The target was a DtxR family iron (metal) dependent repressor from Natronococcus, possibly a single domain of it.

Target sequence: MTTVAMEDYLKAIYHGQQETDGRVQTSAVAAHLGVSLPSVSAMFRRLEHRGLVEHQKYRGVTLTAEGQQIAVETVRHCLLLEAYLTKFLDHPDQAAHKEADQLEHHISEKFAEQIRDALDDQ

Starting nanobody, numbered sequentially along its chain: QVQLQESGGGLVQPGGSLRLSCAASGSISSLDVLGWYRQAPGKQRELVAAILSSGSTKYADSVKGRFTISRDNAKNTVYLQMNSLKPEDTAVYYCTADNWDQAIRYWGQGTQVTVSS

In silico complex, binder last:
């Protein structure tokens, strides 16, 4: 089971890969998450030990298939929650995104599917 | 991959109107949410309007009654009609499109809207 911190890092790496040719640098993740370079390096080692990222030469990482699956699931949960909060609960845009970011780690796939079904039932 | 390109921004006087367009390189009928965000200088990017594939719409409180989001699936284009513009509407406006299954939000490059006398 991955921790909230691990999922936040995997999501950051996934977003970084969309903006590059696939390799994401330690400094990019540190800037994105607002954490120190040593903290990022330590987490990359933990993620690599778990088989969720691979180190590349010259200070970068890529997601493994398993790491990408976790990242994609986390982002999908966020997008669905954001849409739900926006459509049904009348959250201000900033509040809906922030709330979705917090909740994304804590919902089941079954609950996410129920959210999607509710969004589609219009 | 979907590419989004905004157009229709510009300088307008208070009380004026603009219509923003966002052309997509691929079909928008398969996308789950189409939206408009804006970012004013020194502020965080905020949602302005969204339209779900169901047709449901949502607007920021600050633009309700003045702005209308719509879509034309045949032209792969989403629109933002902006009426009764105010100086606080001055921002760069970004078009977005969400694909839930692929866990991605596509962003356009942005178009500047300036409301000033």
């Amino acid at each position: 089971m991955t921790t909230v911190a691990m999922e936040d890092y995997l999501k950051a790496i996934y977003h970084g890969q969309q903006e590059t040719d696939g390799r994401v640098q330690t400094s990019a993740v540190a800037a994105h998450l607002g954490v120190s370079l040593p903290s990022v390096s330590a987490m990359f080692r933990r993620l690599e030990h778990r088989g969720l990222v691979e180190h590349q030469k010259y200070r970068g990482v890529t997601l493994t298939a398993e790491g990408q699956q976790i990242a994609v699931e986390t982002v999908r949960h966020c997008l669905l929650l954001e849409a739900y909060l926006t459509k049904f609960l009348d959250h201000p845009d900033q509040a809906a995104h922030k709330e979705a970011d917090q909740l994304e780690h804590h919902i089941s796939e079954k609950f996410a599917e129920q959210i999607r079904d509710a969004l589609d039932d219009q | 991959q979907v590419q989004l390109q905004e157009s229709g921004g510009g300088l307008v006087q208070p009380g004026g109107s603009l219509r923003l367009s966002c052309a997509a390189s691929g079909s928008i009928s398969s996308l789950d949410v189409l939206g408009w965000y804006r970012q004013a200088p020194g502020k965080q990017r905020e949602l302005v309007a969204a339209i779900l594939s169901s047709g449901s719409t949502k607007y920021a409180d600050s633009v309700k009654g003045r702005f209308t989001i719509s879509r034309d699936n045949a032209k792969n284009t989403v629109y933002l009609q902006m009426n009764s513009l105010k100086p606080e509407d001055t921002a760069v406006y970004y078009c977005t499109a969400d694909n839930w299954d692929q866990a991605i939000r596509y962003w356009g490059q942005g178009t500047q809207v300036t409301v000033s006398s």

All structures, and the effect of every sequence change, were inferred by computation rather than measured.

The first variant, with tyrosine in place of the binder's Lys58 and valine in place of Arg105, was a far poorer predicted binder. Lys58 in CDR2 had lain against the target's Thr86 and formed a salt bridge with Asp90, while Arg105 in CDR3 had paired with Glu82. Neither replacement could pair charges, and no reliable pose emerged, though the blame could not be divided. The starting design remained the template for further swaps.

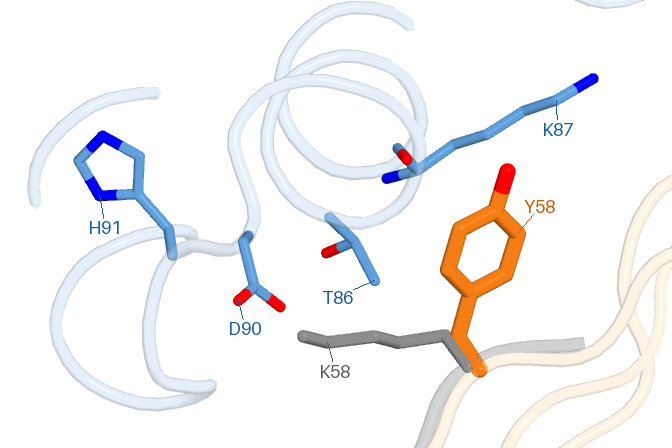
Tyrosine in place of Lys58, laid onto the earlier pose near Thr86, Lys87 and Asp90, with the old side chain gray, the new one orange and target residues blue. Throughout, dashed lines are the polar contacts of just the one model drawn; the description keeps to bonds found in a majority of the models.

Tyrosine in place of Leu52 and glycine in place of Ser54, both in CDR2, were together predicted to boost binding. Like the leucine, Tyr52 rested on the target's Lys87, whose long hydrocarbon stem can suit an aromatic ring. Gly54 only grazed the target's Gln122, where serine had packed, and the binder's Lys58 left Thr86. Neither swap could be credited alone, and both entered the template.

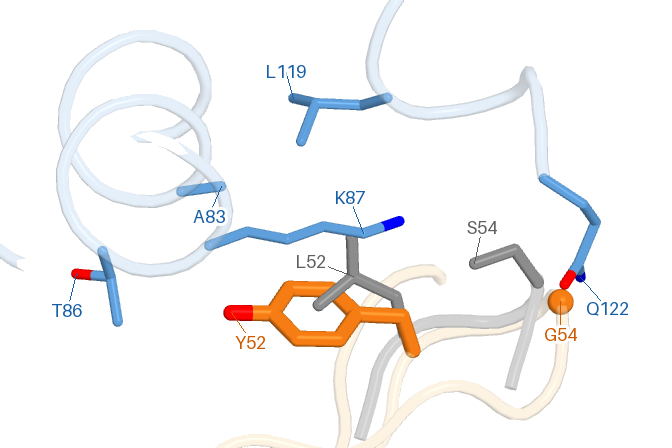
Tyrosine and glycine in place of Leu52 and Ser54, with the target's Thr86, Lys87 and Gln122.

With threonine in place of Gly54, the next variant ranked higher. Where glycine had offered almost nothing, threonine packed against the target's Asp120 and Gln122 and hydrogen-bonded to Lys87 and the Gln122 backbone. These gains apparently outweighed the loss of the binder's Ser56 bond to Lys87 and its Arg105 contact with Leu79. Thr54 was carried forward.

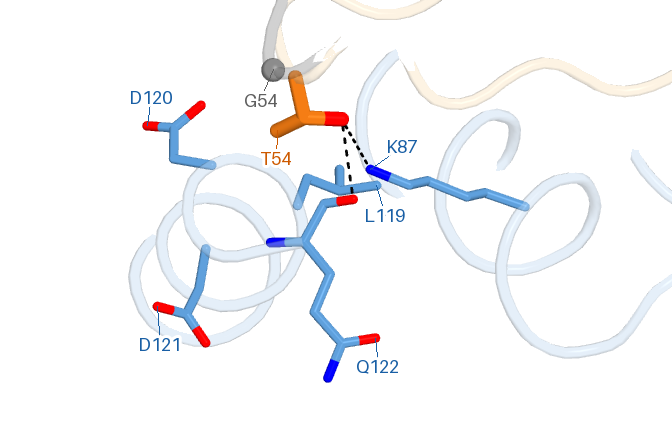
Threonine in place of Gly54, with the target's Lys87, Asp120 and Gln122.

Leucine in place of Thr54 was predicted to bind more weakly. It still reached the target's C-terminal end, lying against Asp121 and Gln122, but both hydrogen bonds and the Asp120 contact were gone. This polar patch seemed to prefer a small hydroxyl-bearing side chain to a larger hydrocarbon, and the template kept threonine.

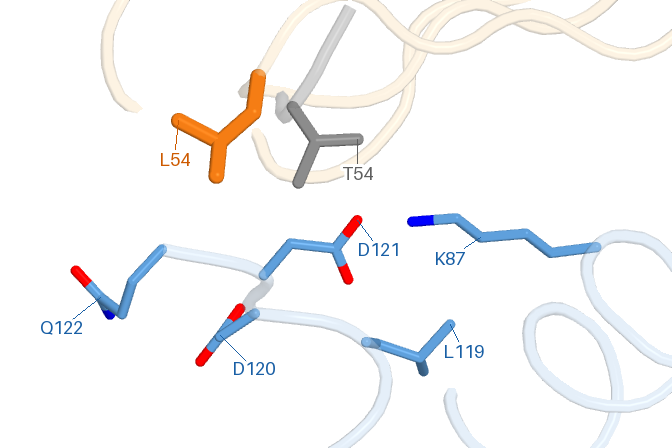
Leucine in place of Thr54, with the target's Lys87, Asp120, Asp121 and Gln122.

A variant carrying phenylalanine in place of Ala103 ranked far worse and was set aside. This CDR3 alanine had sat against Val72, Val75 and Arg76 on a target helix. With phenylalanine, the nanobody could not be placed with confidence, suggesting that the partly hydrophobic site had no room for a ring.

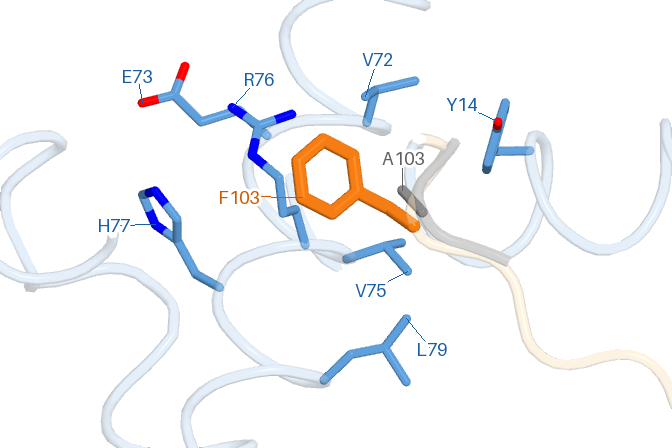
Phenylalanine in place of Ala103, laid onto the earlier pose beside the target's Val72, Val75 and Arg76.

Tyrosine in place of Arg105 was predicted to diminish binding greatly. It removed the positive charge that had paired with the target's Glu82, and no dependable pose was found. Tyrosine can donate a hydrogen bond, but evidently could not stand in for arginine's guanidinium group, so arginine stayed.

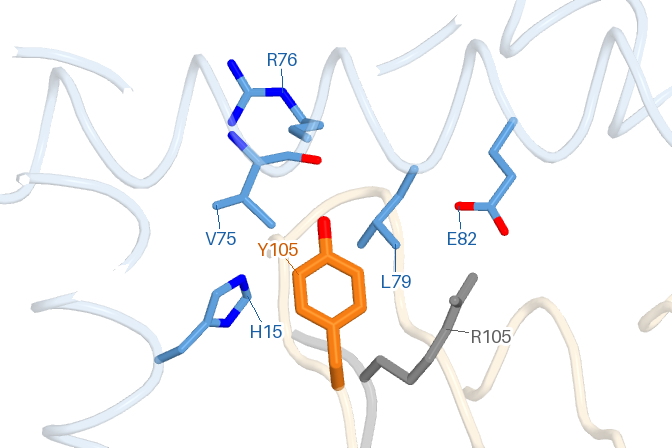
Tyrosine in place of Arg105, laid onto the earlier pose near the target's Leu79 and Glu82.

Putting tyrosine in place of Asp101 in CDR3 gave a much poorer predicted binder. The aspartate had formed a salt bridge with the target's Arg116, which tyrosine merely brushed. The binder's Asp32 and Trp100 also lost their contacts with Arg116, and Thr54 drew away from Asp120. Asp101, which was retained, thus appeared to steady a whole group of interactions.

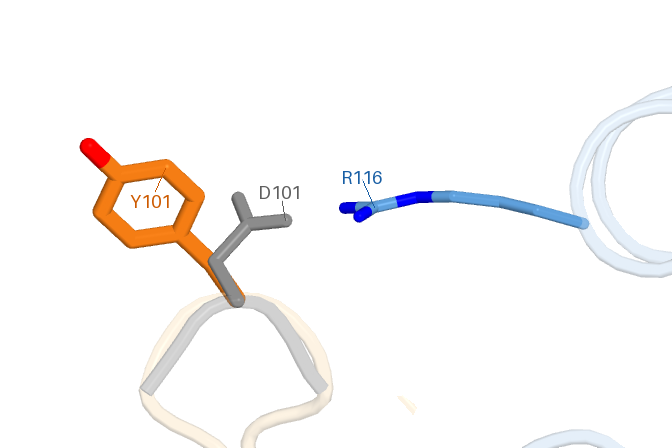
Tyrosine in place of Asp101, with the target's Arg116.

Proline in place of Tyr52 ranked far lower and was not kept. The ring that had rested on the target's Lys87 was gone, and the pose became uncertain. Proline lacks the reach of leucine or tyrosine and also constrains the backbone, so it may have distorted CDR2 as well as removing a contact.

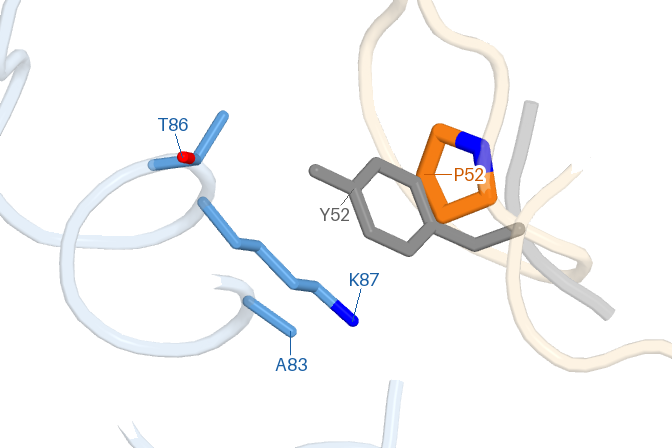
Proline in place of Tyr52, with the target's Ala83, Thr86 and Lys87.

Threonine in place of Ser56 in CDR2, combined with valine in place of Ile104 in CDR3, left predicted binding essentially unchanged. Thr56 preserved serine's hydrogen bond to the target's Gln122 backbone and added packing on Lys87. The shorter Val104 only skimmed Gln18, where isoleucine had packed, and Leu79. The swaps may have been neutral or may have offset each other, and neither was adopted.

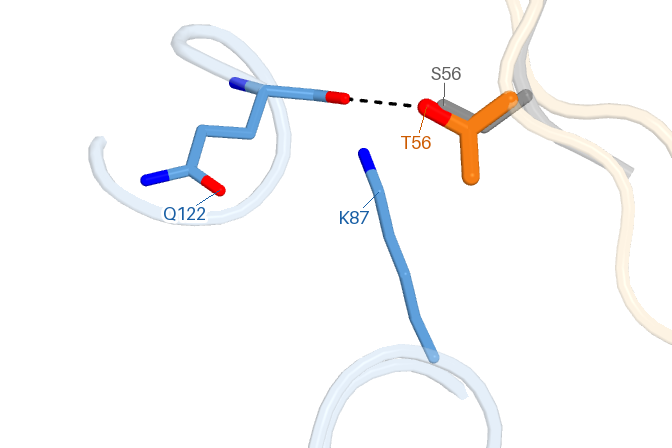
Threonine in place of Ser56, with the target's Lys87 and Gln122.

The variant with glutamate in place of Tyr52 and tyrosine in place of Ala103 was predicted to bind far more weakly. No trustworthy pose remained to show whether glutamate could pair with the target's Lys87, on which Tyr52 had rested. Crowding by Tyr103 against Val72, Val75 and Arg76 would fit the phenylalanine result, but the two effects could not be separated. Both swaps were dropped.

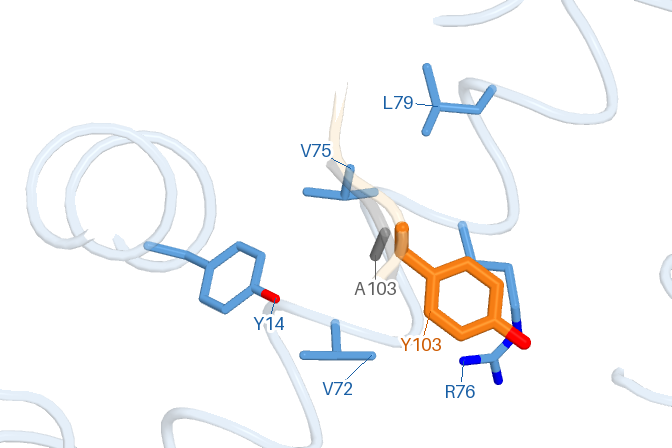
Tyrosine in place of Ala103, laid onto the earlier pose beside the target's Val72, Val75 and Arg76.

Glutamate in place of Lys58 ranked worse. In the template, this lysine paired with the target's Asp90, packed on Lys87 and hydrogen-bonded to its backbone. Glutamate lay against Thr86 and Lys87 and formed a salt bridge with the latter instead. Nearby, the binder's Ser56 traded its bond to Gln122 for one to Lys87, while Thr54 lost its own Lys87 bond. The new charge pair apparently did not repay the disrupted network, and lysine was retained.

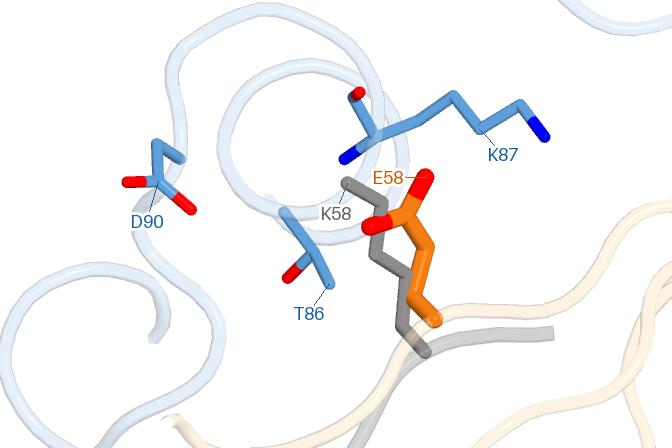
Glutamate in place of Lys58, with the target's Thr86, Lys87 and Asp90.

With glutamine in place of Asp32 in CDR1, the design ranked about the same. Aspartate had formed a salt bridge with the target's Arg116 but also sat near the like-charged Asp120. Glutamine made only glancing contact with Arg116, and the binder's Arg45 lost a backbone hydrogen bond to Gln94. Losing an attraction and a repulsion together may have balanced out. The template was unchanged.

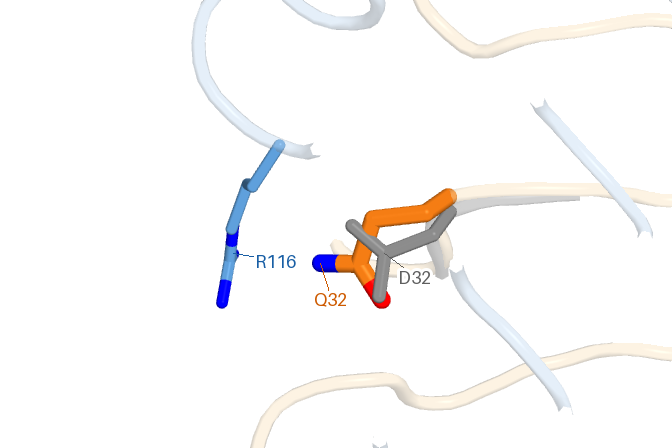
Glutamine in place of Asp32, with the target's Arg116.

Methionine in place of Trp100 made a far poorer predicted binder. This CDR3 tryptophan had spanned the target's Leu79, Leu80, Ala83, Arg116 and Leu119, whereas methionine reached only Leu79 and Leu80. The binder gained packing elsewhere, Lys58 on Thr86 and Arg105 on Leu79, but lost the Arg45 bond to Gln94. The patch seemed to need a broad ring as well as hydrophobicity, and tryptophan stayed.

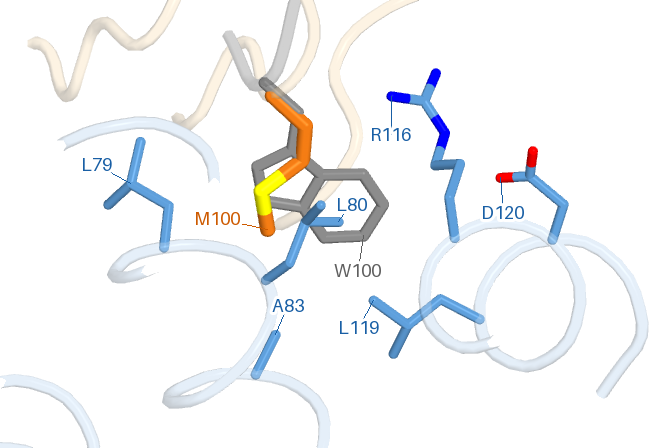
Methionine in place of Trp100, with the target's Leu79, Leu80, Ala83, Arg116 and Leu119.

Phenylalanine in place of Asn99 was predicted to diminish binding sharply and was discarded. The asparagine had made only faint contact with the target's Leu79, so the contacts did not explain why no convincing pose was found. Asn99 may have helped shape CDR3 next to Trp100.

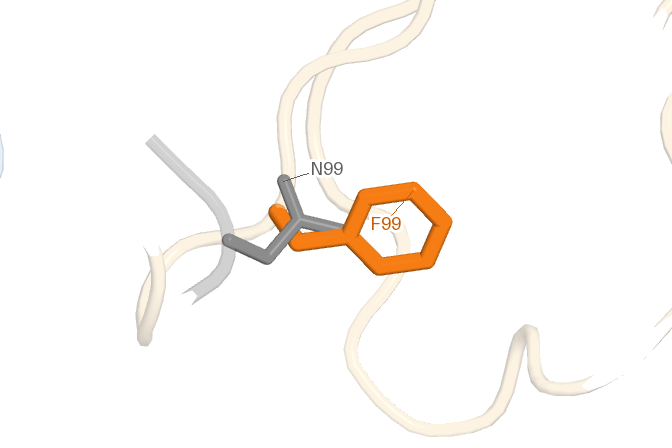
Phenylalanine in place of Asn99, with no target residue close enough to be drawn.

Proline in place of Thr54, together with serine in place of Ile104, ranked lower. Pro54 still lay against the target's Gln122 but lost threonine's hydrogen bonds and its Asp120 contact, while the binder's Ser56 picked up a bond to Lys87. Ser104 gave up packing on Gln18 for light contact with it, Tyr14 and Leu79. Either loss could have been responsible, and neither swap was kept.

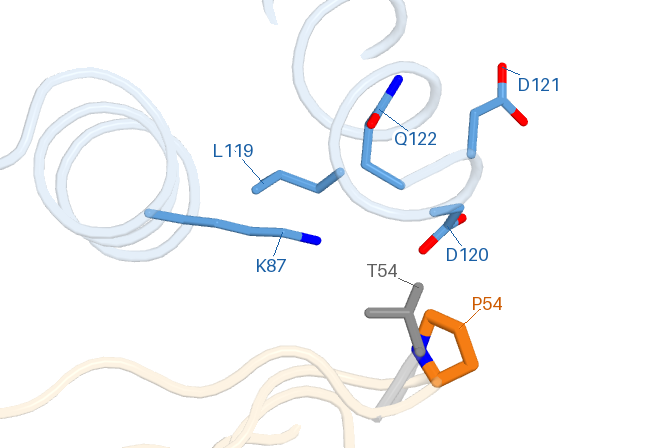
Proline in place of Thr54, with the target's Lys87, Asp120 and Gln122.

A variant with glycine in place of Ala103 was predicted to bind more tightly. Alanine's packing on the target's Val72, Val75 and Arg76 gave way to light contact with these residues, Tyr14 and Leu79, and the binder's Arg45 bond to Gln94 was lost. The contacts alone did not explain the gain. Removing the methyl group may have eased a tight fit, or glycine may have allowed a more favorable turn in CDR3. This variant became the template.

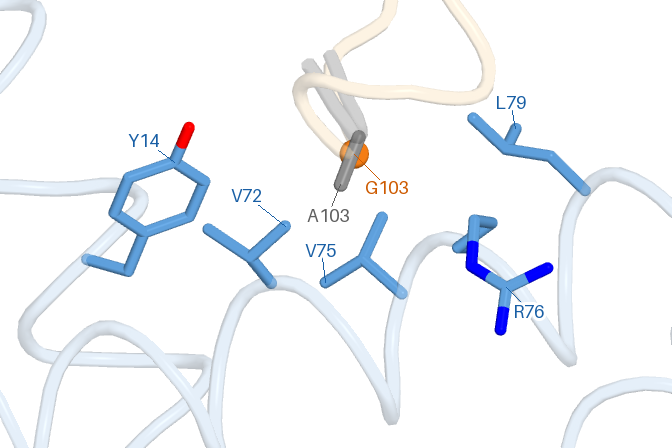
Glycine in place of Ala103, with the target's Tyr14, Val72, Val75, Arg76 and Leu79.

Isoleucine in place of Val33 in CDR1 and serine in place of Thr54 made little difference to the ranking. Valine had made no consistent target contact, and isoleucine just reached Ala83. Ser54 kept the packing and backbone hydrogen bond at the target's Gln122 but left Asp120. Elsewhere the binder's Arg45 bonded to Gln94 and Ser56 to Lys87, while Lys58 stopped packing on Lys87. Keeping the hydroxyl probably helped preserve the fit, but neither swap was carried forward.

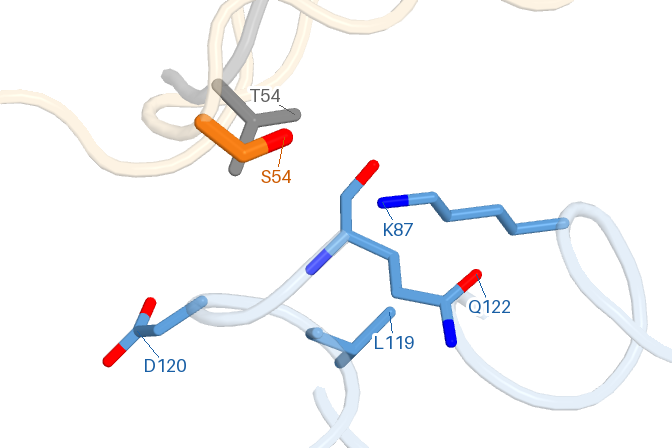
Serine in place of Thr54, with the target's Lys87, Asp120 and Gln122.

Arginine in place of Gly103 ranked far worse, so glycine stayed. Glycine had fitted close to the target's helix around Val72, Val75 and Arg76, whereas arginine yielded no reliable pose. Its bulk probably could not be accommodated, as with phenylalanine, and its charge may also have been repelled by Arg76.

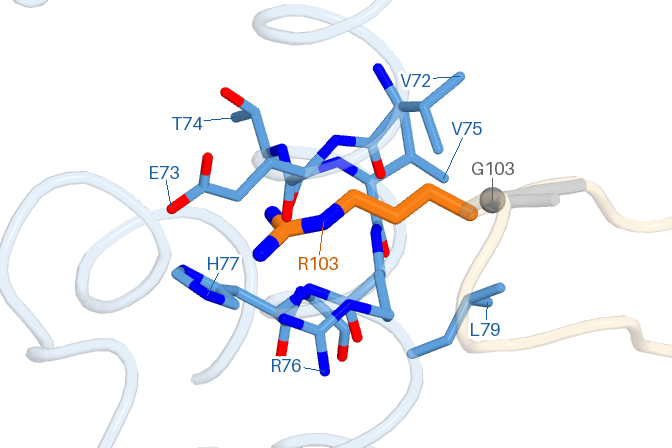
Arginine in place of Gly103, laid onto the earlier pose beside the target's Val72, Val75 and Arg76.

Lysine in place of Arg105 was predicted to bind much more weakly and was not adopted. Although it preserved the charge that had paired with the target's Glu82, the pose could no longer be established. Taken with the tyrosine result, this suggested a need for arginine's reach or for its flat guanidinium group, which can hydrogen-bond to both oxygens of a carboxylate.

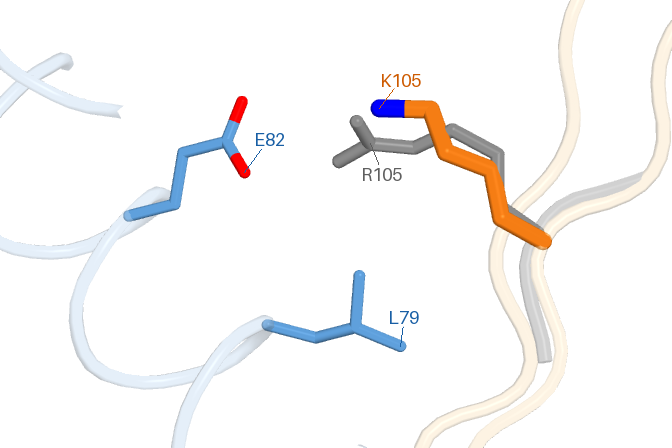
Lysine in place of Arg105, laid onto the earlier pose near the target's Leu79 and Glu82.

The best design overall carried tyrosine in place of Leu52, threonine in place of Ser54 and glycine in place of Ala103. It ranked far higher than the starting nanobody, and its interface was predicted with confidence.

Final sequence: QVQLQESGGGLVQPGGSLRLSCAASGSISSLDVLGWYRQAPGKQRELVAAIYSTGSTKYADSVKGRFTISRDNAKNTVYLQMNSLKPEDTAVYYCTADNWDQGIRYWGQGTQVTVSS

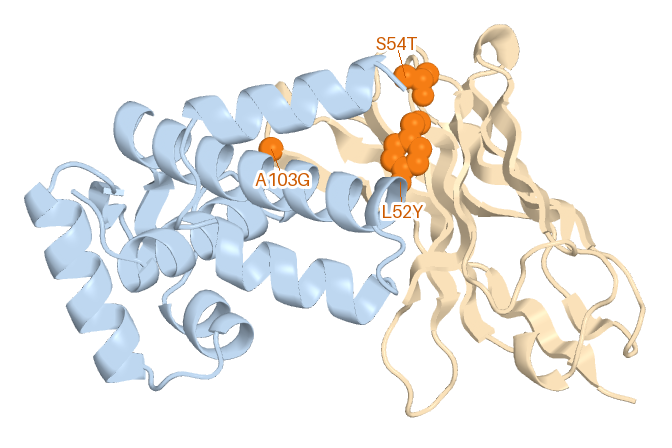
The final complex, with the target pale blue, the binder pale orange and the side chains that differ from the start as orange spheres.

Against this target, the predictions favored a CDR3 with tryptophan at 100 to cover the target's Leu79, Leu80, Arg116 and Leu119, aspartate at 101 to pair with Arg116, and arginine at 105 to pair with Glu82. Position 103 did best with no side chain at all. In CDR2, they favored lysine at 58 facing the target's Asp90, a small hydroxyl-bearing residue at 54 beside Gln122, and a side chain at 52 able to lie along Lys87, which was tyrosine in the best design. The binder's Asp32 salt bridge appeared dispensable, and conservative swaps at 33, 56 and 104 were tolerated in the combinations tried. Backbone hydrogen bonds from the binder's Leu47 to Asp93 and Gln102 to Tyr14 persisted, but neither position was varied.

The predictions argued against bulk at binder position 103, phenylalanine at 99, proline at 52, leucine at 54 and charge reversal at 58. They also disfavored every replacement tried for Trp100, Asp101 and Arg105, even one that preserved hydrophobicity or charge.